# Side-chain requirements of a minibinder for a Sulfolobus DUF3211 protein

The target is a DUF3211 domain-containing protein from an unclassified Sulfolobus, or possibly one domain of it: MELEKEIKVNHEITSLFKILSDPCFIIPKIFPSIKHIECKGDEFKGNGNLSILGEYDFRGRVYVGDSRIKYIYNTTKGNGTLEIEKVNVGIIKLKLEHDNGLSSYFIRFLFSSNLRKMEKELDEEIRIERIRRKI

The starting design is a 91-residue minibinder: MSEDEKKREEIKAKMKEVVLKYVSNPEEADKNYNELVRLKKEAFKYATLEQYMKLLGEVFEELLDAGEFKSDEQLKRAVYVMGKLTLLALQ

The predicted pose of the binder on its target:
Amino acid sequence: MELEKEIKVNHEITSLFKILSDPCFIIPKIFPSIKHIECKGDEFKGNGNLSILGEYDFRGRVYVGDSRIKYIYNTTKGNGTLEIEKVNVGIIKLKLEHDNGLSSYFIRFLFSSNLRKMEKELDEEIRIERIRRKI
Amino acid sequence: MSEDEKKREEIKAKMKEVVLKYVSNPEEADKNYNELVRLKKEAFKYATLEQYMKLLGEVFEELLDAGEFKSDEQLKRAVYVMGKLTLLALQ
Repeated sequence: MELEKEIKVNHEITSLFKILSDPCFIIPKIFPSIKHIECKGDEFKGNGNLSILGEYDFRGRVYVGDSRIKYIYNTTKGNGTLEIEKVNVGIIKLKLEHDNGLSSYFIRFLFSSNLRKMEKELDEEIRIERIRRKI
Repeated sequence: MSEDEKKREEIKAKMKEVVLKYVSNPEEADKNYNELVRLKKEAFKYATLEQYMKLLGEVFEELLDAGEFKSDEQLKRAVYVMGKLTLLALQ
């Protein structure tokens, strides 16, 4: 299963990438119905609920490059990657790949819903987070 | 476009319509769900399991992208019914 979304975010690149590379900021906006997330350095783990597919556990790591951020994760309901890349002035592209066999299409509905919400809210949420972090 | 592809597009359009009825009319949820199950059965005359799953994804994402879900509650109901149709097809 693959999803891509371009999102308008108008923020200074250093502050933007610092926030976008924080698993405790990004993962709760992408993963459905998270109950707990813990972040330690570049690692994260937690659990959540996949609606009628039940509860899931997850763990992963973030890799930060010059022009892109890559999350690699494993869950009890499949494994995947999230790539975030600045593709134009004020525009980022998120590419989500998740493998859960045929049930990947159900998970697609949950991720698509969260990406639509993020498209509307992410720019303002980053502004608030920058103020909180004084960056 | 093949005849099977034309049939799948017709079924997709019908499913989009019934999904909107399902999320907009909670009191008729069982009726509208039964119509979605009927459309699923019809879809398998013209689709493999993978083609059907792609069709469900398109139904949901096209409605989502068009802004057809008018509240968070409607969106949650849409995710739920798409999930039920997915699990039913995987039995």

The site considered here lies on the target's helical surface between Leu102 and Arg116, together with its strand and loop residues Ser51, Ile52 and Leu53. All structures and changes in binding come from a computational model of the interface, and none is measured. Each design carries one substitution in the binder and is compared with the parent, the best design up to that point.

## Helices 3 and 4 of the binder

Thr86Ile, in helix 4, is predicted to be damaging. It replaces a small hydroxyl-bearing side chain with a larger hydrophobic one. Neither the starting design nor this variant docks reliably, so there are no contacts to explain the decline.

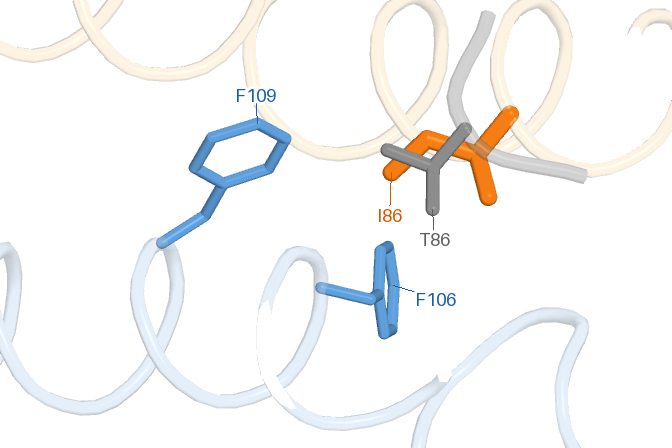
Thr86Ile near the target's Phe106 and Phe109, with the old side chain in gray, the new one in orange and target residues in blue. Only one of the repeated predictions is pictured each time, with dashes for its possible hydrogen bonds; the text follows the consensus of the predictions, so the two can differ.

Asp72Glu, earlier in the same helix, is predicted to be tolerated. The acid gains a methylene group and keeps its charge, and the binder's placement remains uncertain. The parent is unchanged.

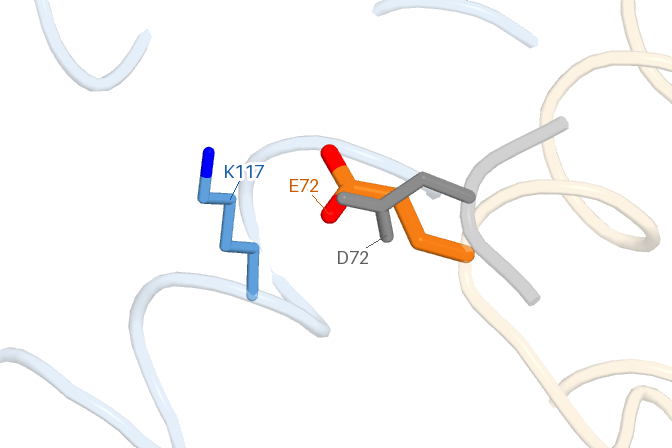
Asp72Glu with the target's Lys117.

For Glu61Asp, in helix 3, the prediction is neutral. Whereas the parent has no dependable placement, this design is modelled with Asp61 forming a salt bridge to the target's Arg108 and a hydrogen bond to its Ser112. These partners suit a carboxylate, but they bring no overall gain, and the substitution is not kept.

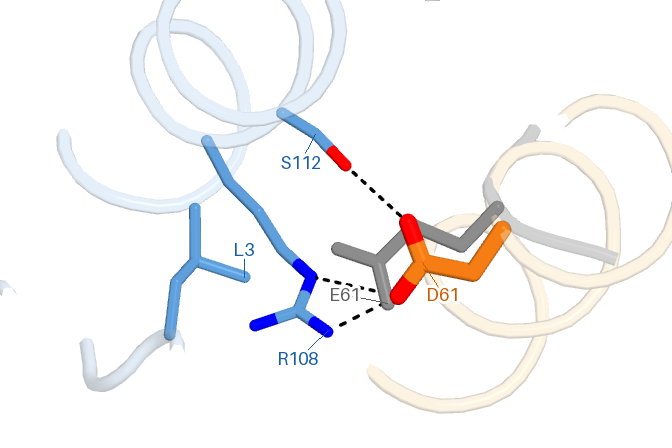
Glu61Asp with Leu3, Arg108 and Ser112 of the target.

Leu90Ile, near the binder's C-terminus, is also expected to make little difference. Moving the branch point preserves size and hydrophobicity, and the way the two proteins meet stays unresolved. Leu90 remains.

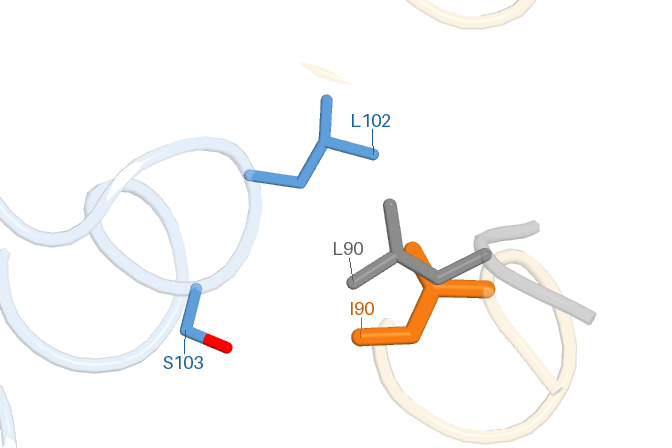
Leu90Ile beside the target's Leu102 and Ser103.

Leu49Ala, in helix 3, is predicted to be strongly advantageous. The binder now has a defined position on the target, yet Ala49 itself makes no persistent contact, so the benefit appears to be indirect. Alanine favors helices, and removing the bulkier leucine may let the binder's helices settle against the site, although the contacts cannot establish this. This design becomes the parent.

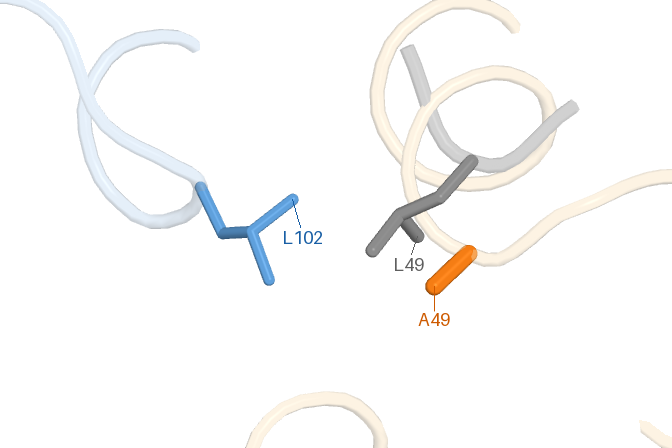
Leu49Ala with the target's Leu102.

## Around the target's aromatic residues

Met82His, in helix 4, is predicted to be damaging. Histidine still lies against the target's Phe106 and Phe109, as methionine does, but hydrogen bonds disappear from the binder's Glu61 to target Ser112 and from the backbone of its Leu64 to target Arg116. A rigid, polar imidazole probably fits against the phenyl rings less well than a flexible, nonpolar chain. Met82 stays.

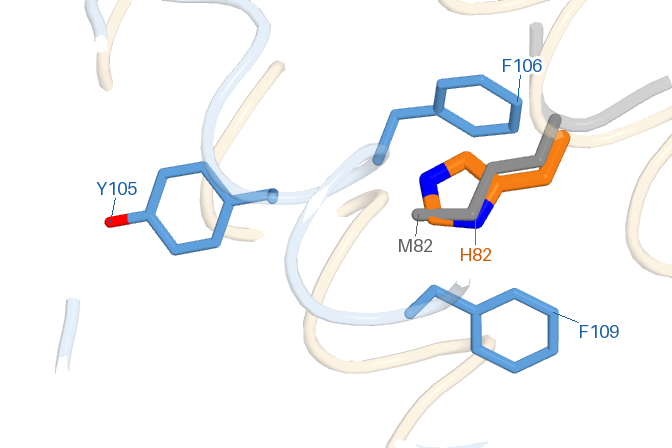
Met82His with the target's Tyr105, Phe106 and Phe109.

With Lys54Ile, in helix 3, the model predicts no appreciable change. Both residues rest on the target's Tyr105. Lysine has a long aliphatic stem, which may supply the same kind of contact as isoleucine without any need for its charge. The parent retains Lys54.

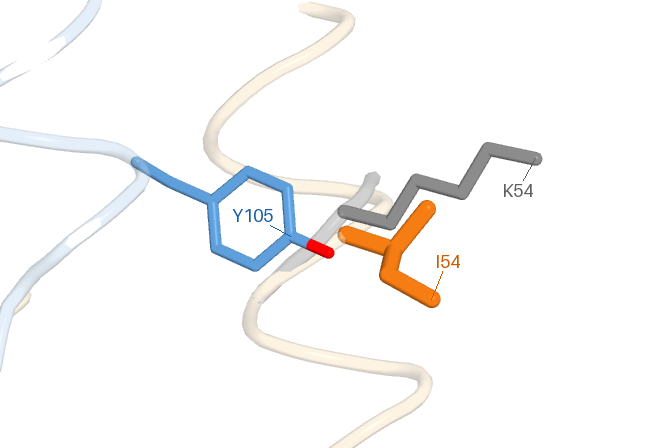
Lys54Ile against the target's Tyr105.

Phe69Gln, in the loop between helices 3 and 4, has a damaging predicted effect. The parent's phenylalanine packs against the target's Phe109, whereas glutamine only grazes target Lys120. The binder's Leu75 also loses touch with target Ser113, and a new salt bridge from binder Asp65 to target Arg116 does not compensate. The loop seems to supply nonpolar cover for Phe109 that an amide cannot, and Phe69 is retained.

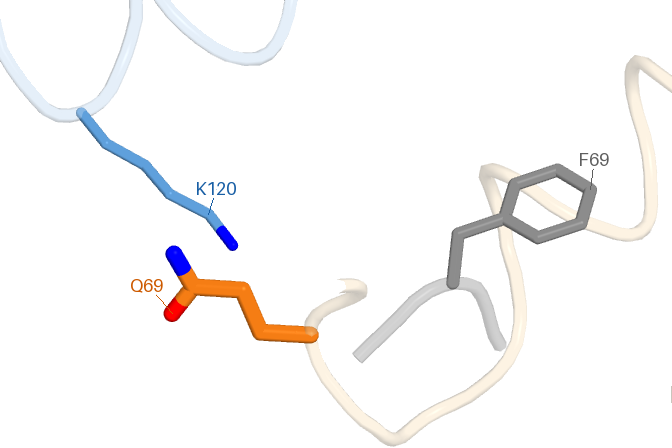
Phe69Gln with the target's Lys120, the old binder being superimposed on the new pose.

Glu61Asp, now made in the Leu49Ala parent, is again predicted to be tolerated. Glutamate packs against the target's Arg108 and Phe109, pairs with the charge of Arg108 and hydrogen-bonds to Ser112. The shorter aspartate keeps only the salt bridge, and the binder's Leu64 loses its backbone hydrogen bond to target Arg116. Since these losses cost little, the similar hydrogen-bond losses with Met82His are unlikely to explain that result alone. Glu61 remains.

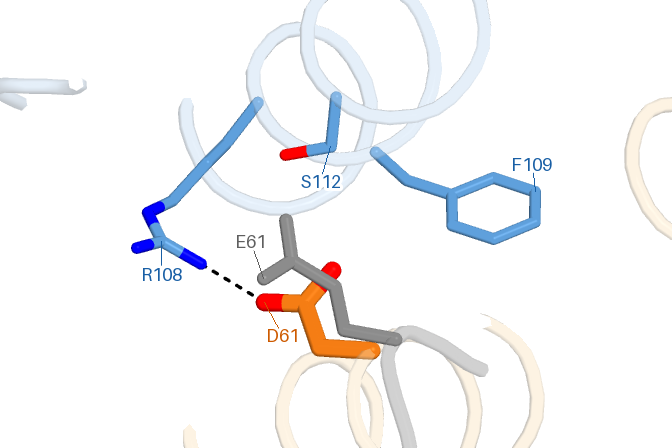
Glu61Asp with the target's Arg108, Phe109 and Ser112.

Phe60Met, in helix 3, is predicted to be advantageous. Old and new side chains both press on the target's Phe109, so the gain does not come from a new partner. Methionine is slimmer and more flexible than phenylalanine, and may fit more easily among the other binder residues gathered around that ring. This design, carrying Leu49Ala + Phe60Met, becomes the parent.

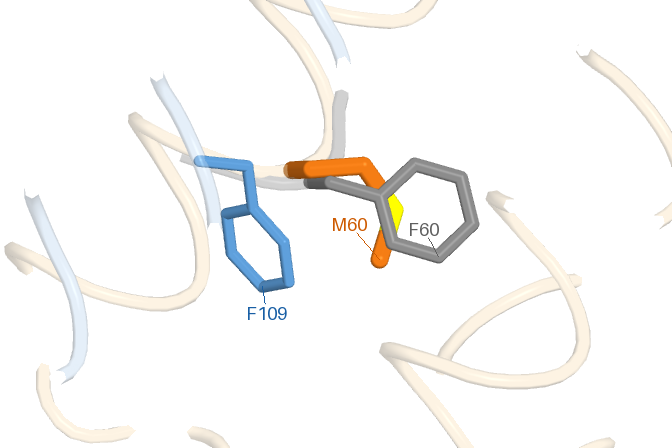
Phe60Met against the target's Phe109.

Met82His, repeated in this parent, again proves damaging in the prediction. Methionine here reaches the target's Tyr105 as well as Phe106 and Phe109, while histidine meets only the phenylalanines. The lost tyrosine contact may add to the penalty, but histidine also fares worse in the earlier parent, which lacks that contact. A poor match between imidazole and the aromatic patch would account for both results, and Met82 is kept.

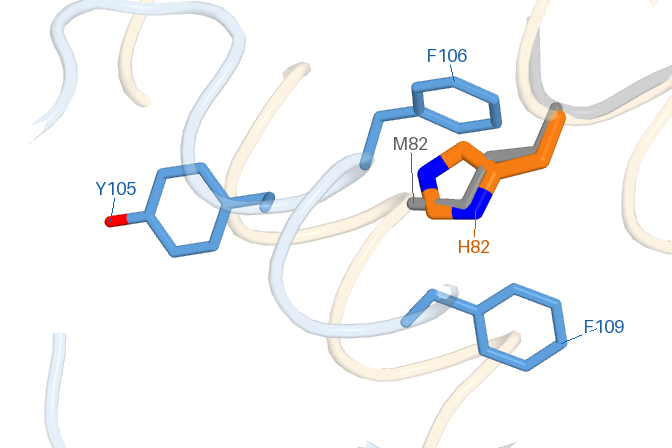
Met82His among the target's Tyr105, Phe106 and Phe109.

## The flanks of the aromatic patch

Leu64Val, in helix 3, is predicted to be severely damaging. Leucine spans the target's Phe109, Ser112, Ser113 and Arg116, and its backbone hydrogen-bonds to Arg116. Valine touches only Phe109 and Arg116 and loses the hydrogen bond. Nearby, the binder's Glu61 gives up its packing against target Arg108 and its hydrogen bonds to Ser112 and the Phe109 backbone, although binder Asp65 gains a salt bridge to Arg116. A shorter, β-branched residue probably cannot fill this space and hold the helix in the same position. Leu64 stays.

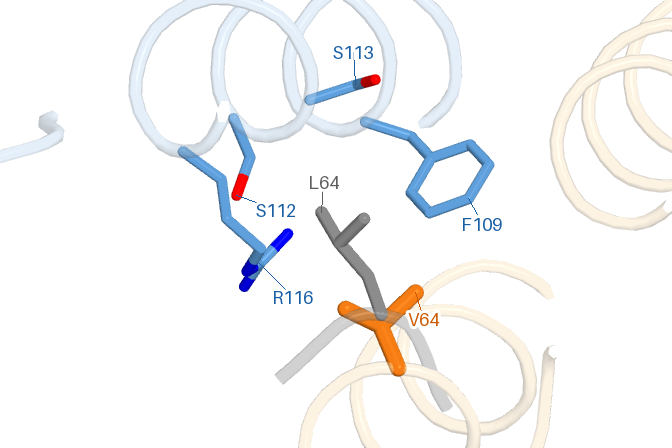
Leu64Val with the target's Phe109, Ser112, Ser113 and Arg116.

For Lys84Pro, in helix 4, the predicted effect is damaging. Lysine lies against the target's Ile52, whereas proline has no lasting contact. Losses spread to helix 3, where the binder's Glu50 leaves target Leu102, Glu61 loses its salt bridge to target Arg108, and Leu64 leaves target Ser113. Binder Asp72 also comes close to the like-charged target Glu121. Proline lacks the amide hydrogen needed within a helix, so a distortion of helix 4 plausibly explains such scattered changes. The substitution is discarded.

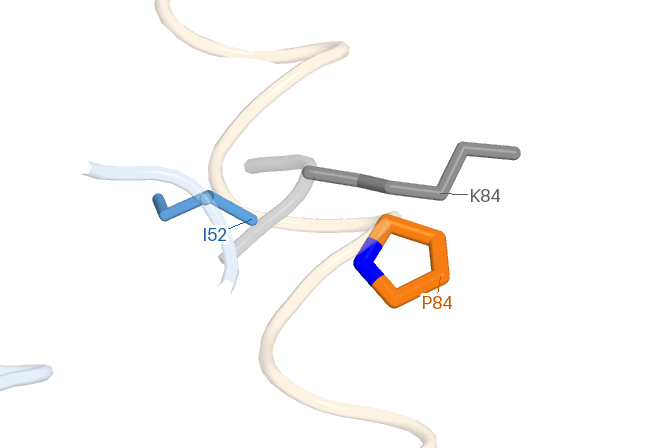
Lys84Pro with the target's Ile52.

Lys54Glu is predicted to be tolerated. Despite the reversal of charge, glutamate rests on the target's Tyr105 just as lysine does. Basic, acidic and nonpolar residues thus perform similarly here, suggesting that the tyrosine needs only some aliphatic surface from this position. The parent is unchanged.

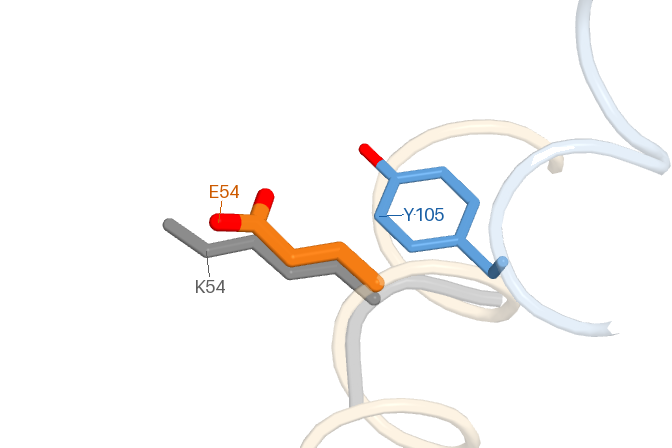
Lys54Glu against the target's Tyr105.

Glu58Ser, one turn further along helix 3, leaves predicted binding essentially unaltered. Neither side chain engages the target consistently, which fits the small consequence of removing both length and charge. Glu58 is retained.

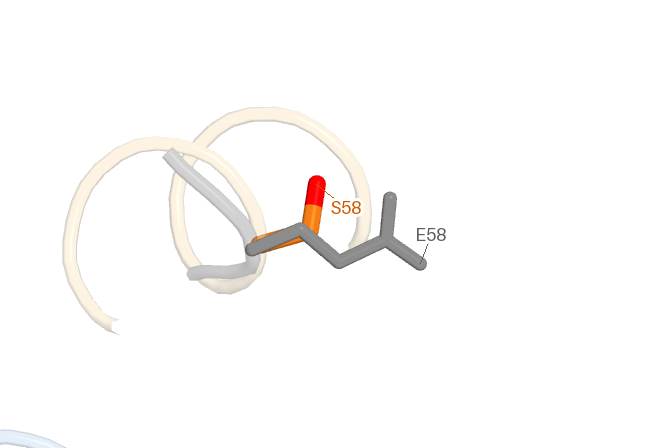
Glu58Ser, with no target residue near enough to be drawn.

## Contacts along the target's helical surface

The model treats Val79Gln, in helix 4, as tolerated. Valine packs against the target's Phe106, Phe109 and Leu110. Glutamine loses Phe106 but keeps the other contacts and adds a hydrogen bond to target Ser113, which may offset the lost packing. A polar group therefore seems acceptable beside this hydrophobic surface when it can reach a partner. With no net gain, Val79 stays.

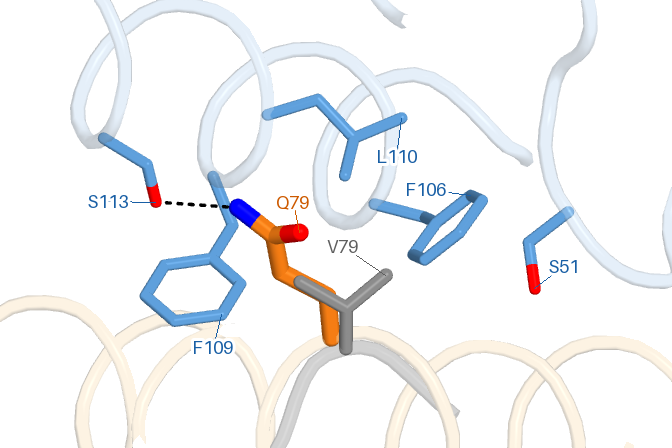
Val79Gln with the target's Ser51, Phe106, Phe109, Leu110 and Ser113.

Asp65Glu, in helix 3, is predicted to be neutral. Aspartate only brushes the target's Arg116, while the longer glutamate forms a salt bridge with the target's Lys5. An ion pair at the margin of an interface competes with water, which may be why it adds nothing discernible. It is not carried forward.

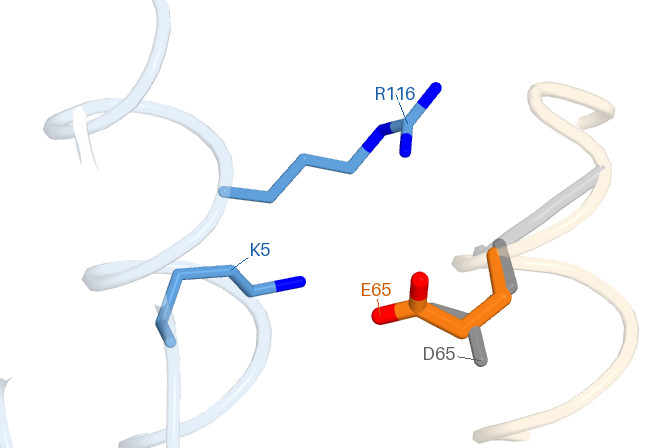
Asp65Glu with the target's Lys5 and Arg116.

Leu90Asn is expected to be tolerated. Asparagine maintains leucine's contact with the target's Leu102, so this end of helix 4 apparently need not be hydrophobic. Elsewhere, the binder's Glu50 leaves Leu102, and its Glu61 loses both packing and the salt bridge with target Arg108. That salt bridge thus appears dispensable, at least in this design. The parent keeps Leu90.

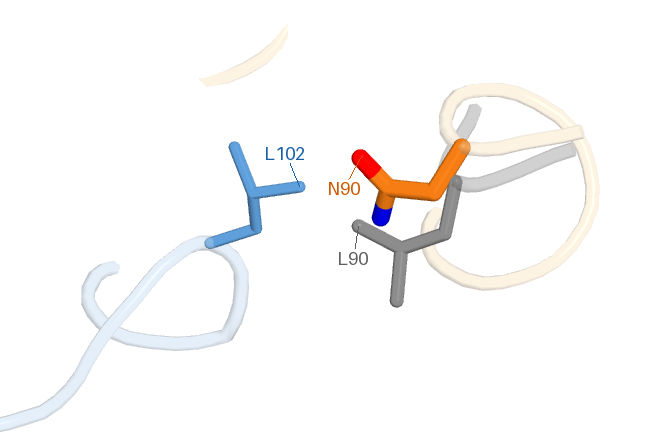
Leu90Asn beside the target's Leu102.

Leu64Phe carries a large predicted penalty. Phenylalanine still meets the target's Phe109, Ser113 and Arg116, but the contact with Ser112 and the backbone hydrogen bond to Arg116 are lost. The binder's Glu61 loses its hydrogen bonds to target Ser112 and the Phe109 backbone, and binder Phe69 is parted from Phe109. Once more, a salt bridge from binder Asp65 to target Arg116 fails to make up the deficit. Since both a smaller and a larger hydrophobic residue are strongly damaging, this position probably depends on leucine's particular shape, and Leu64 is retained.

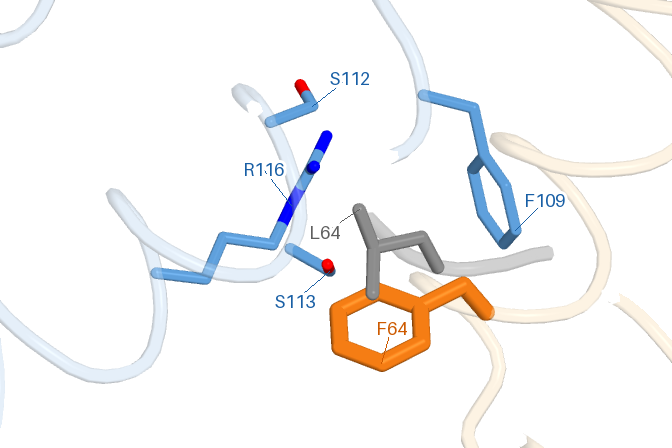
Leu64Phe with the target's Phe109, Ser112, Ser113 and Arg116.

## The assembled interface

The best design overall is Leu49Ala + Phe60Met, which has a confidently modelled interface and is predicted to bind far better than the starting design. Its sequence is: MSEDEKKREEIKAKMKEVVLKYVSNPEEADKNYNELVRLKKEAFKYATAEQYMKLLGEVMEELLDAGEFKSDEQLKRAVYVMGKLTLLALQ

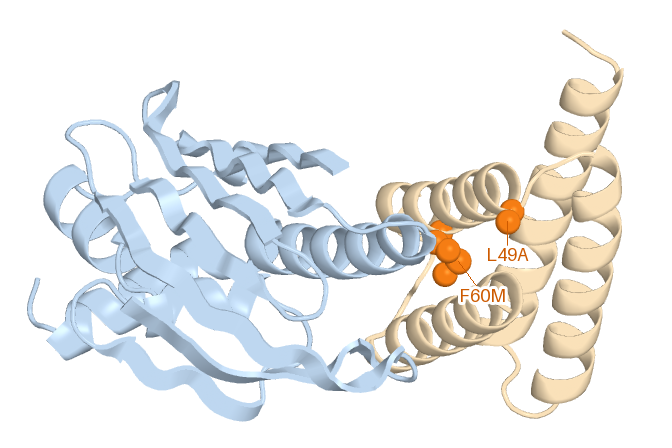
The final complex, with the target in pale blue, the binder in pale orange and the side chains that differ from the start as orange spheres.

The predictions favor a binder that surrounds the target's Phe109 with well-fitted nonpolar side chains. Met60, Leu64, Phe69, Leu75, Val79 and Met82 of the binder all converge on this ring. Leucine is strongly preferred at position 64, methionine is favored over phenylalanine at 60 and over histidine at 82, and phenylalanine over glutamine at 69. Alanine is much preferred to leucine at binder position 49, even without a steady contact of its own.

Around this center, the binder's Met53 and Lys54 cover target Tyr105, Glu50 and Leu90 meet target Leu102, and Thr86 lies against target Ser103. Binder Tyr80, Lys84 and Leu87 cover target Ile52, with Leu87 also reaching target Leu53. Several of these binder residues are never varied, so their preferences remain open. Either acid serves at binder position 61, facing target Arg108, and positions 54, 58, 65, 79 and 90 accept the replacements tried.

The predictions argue against valine or phenylalanine at binder position 64, polar replacements at 69 and 82, and proline at 84 within helix 4. Isoleucine at 86 is also disfavored, though only in a binder with no settled placement. New salt bridges at the rim bring no evident gain, and the model favors preserving the close nonpolar fit around the target's Phe109.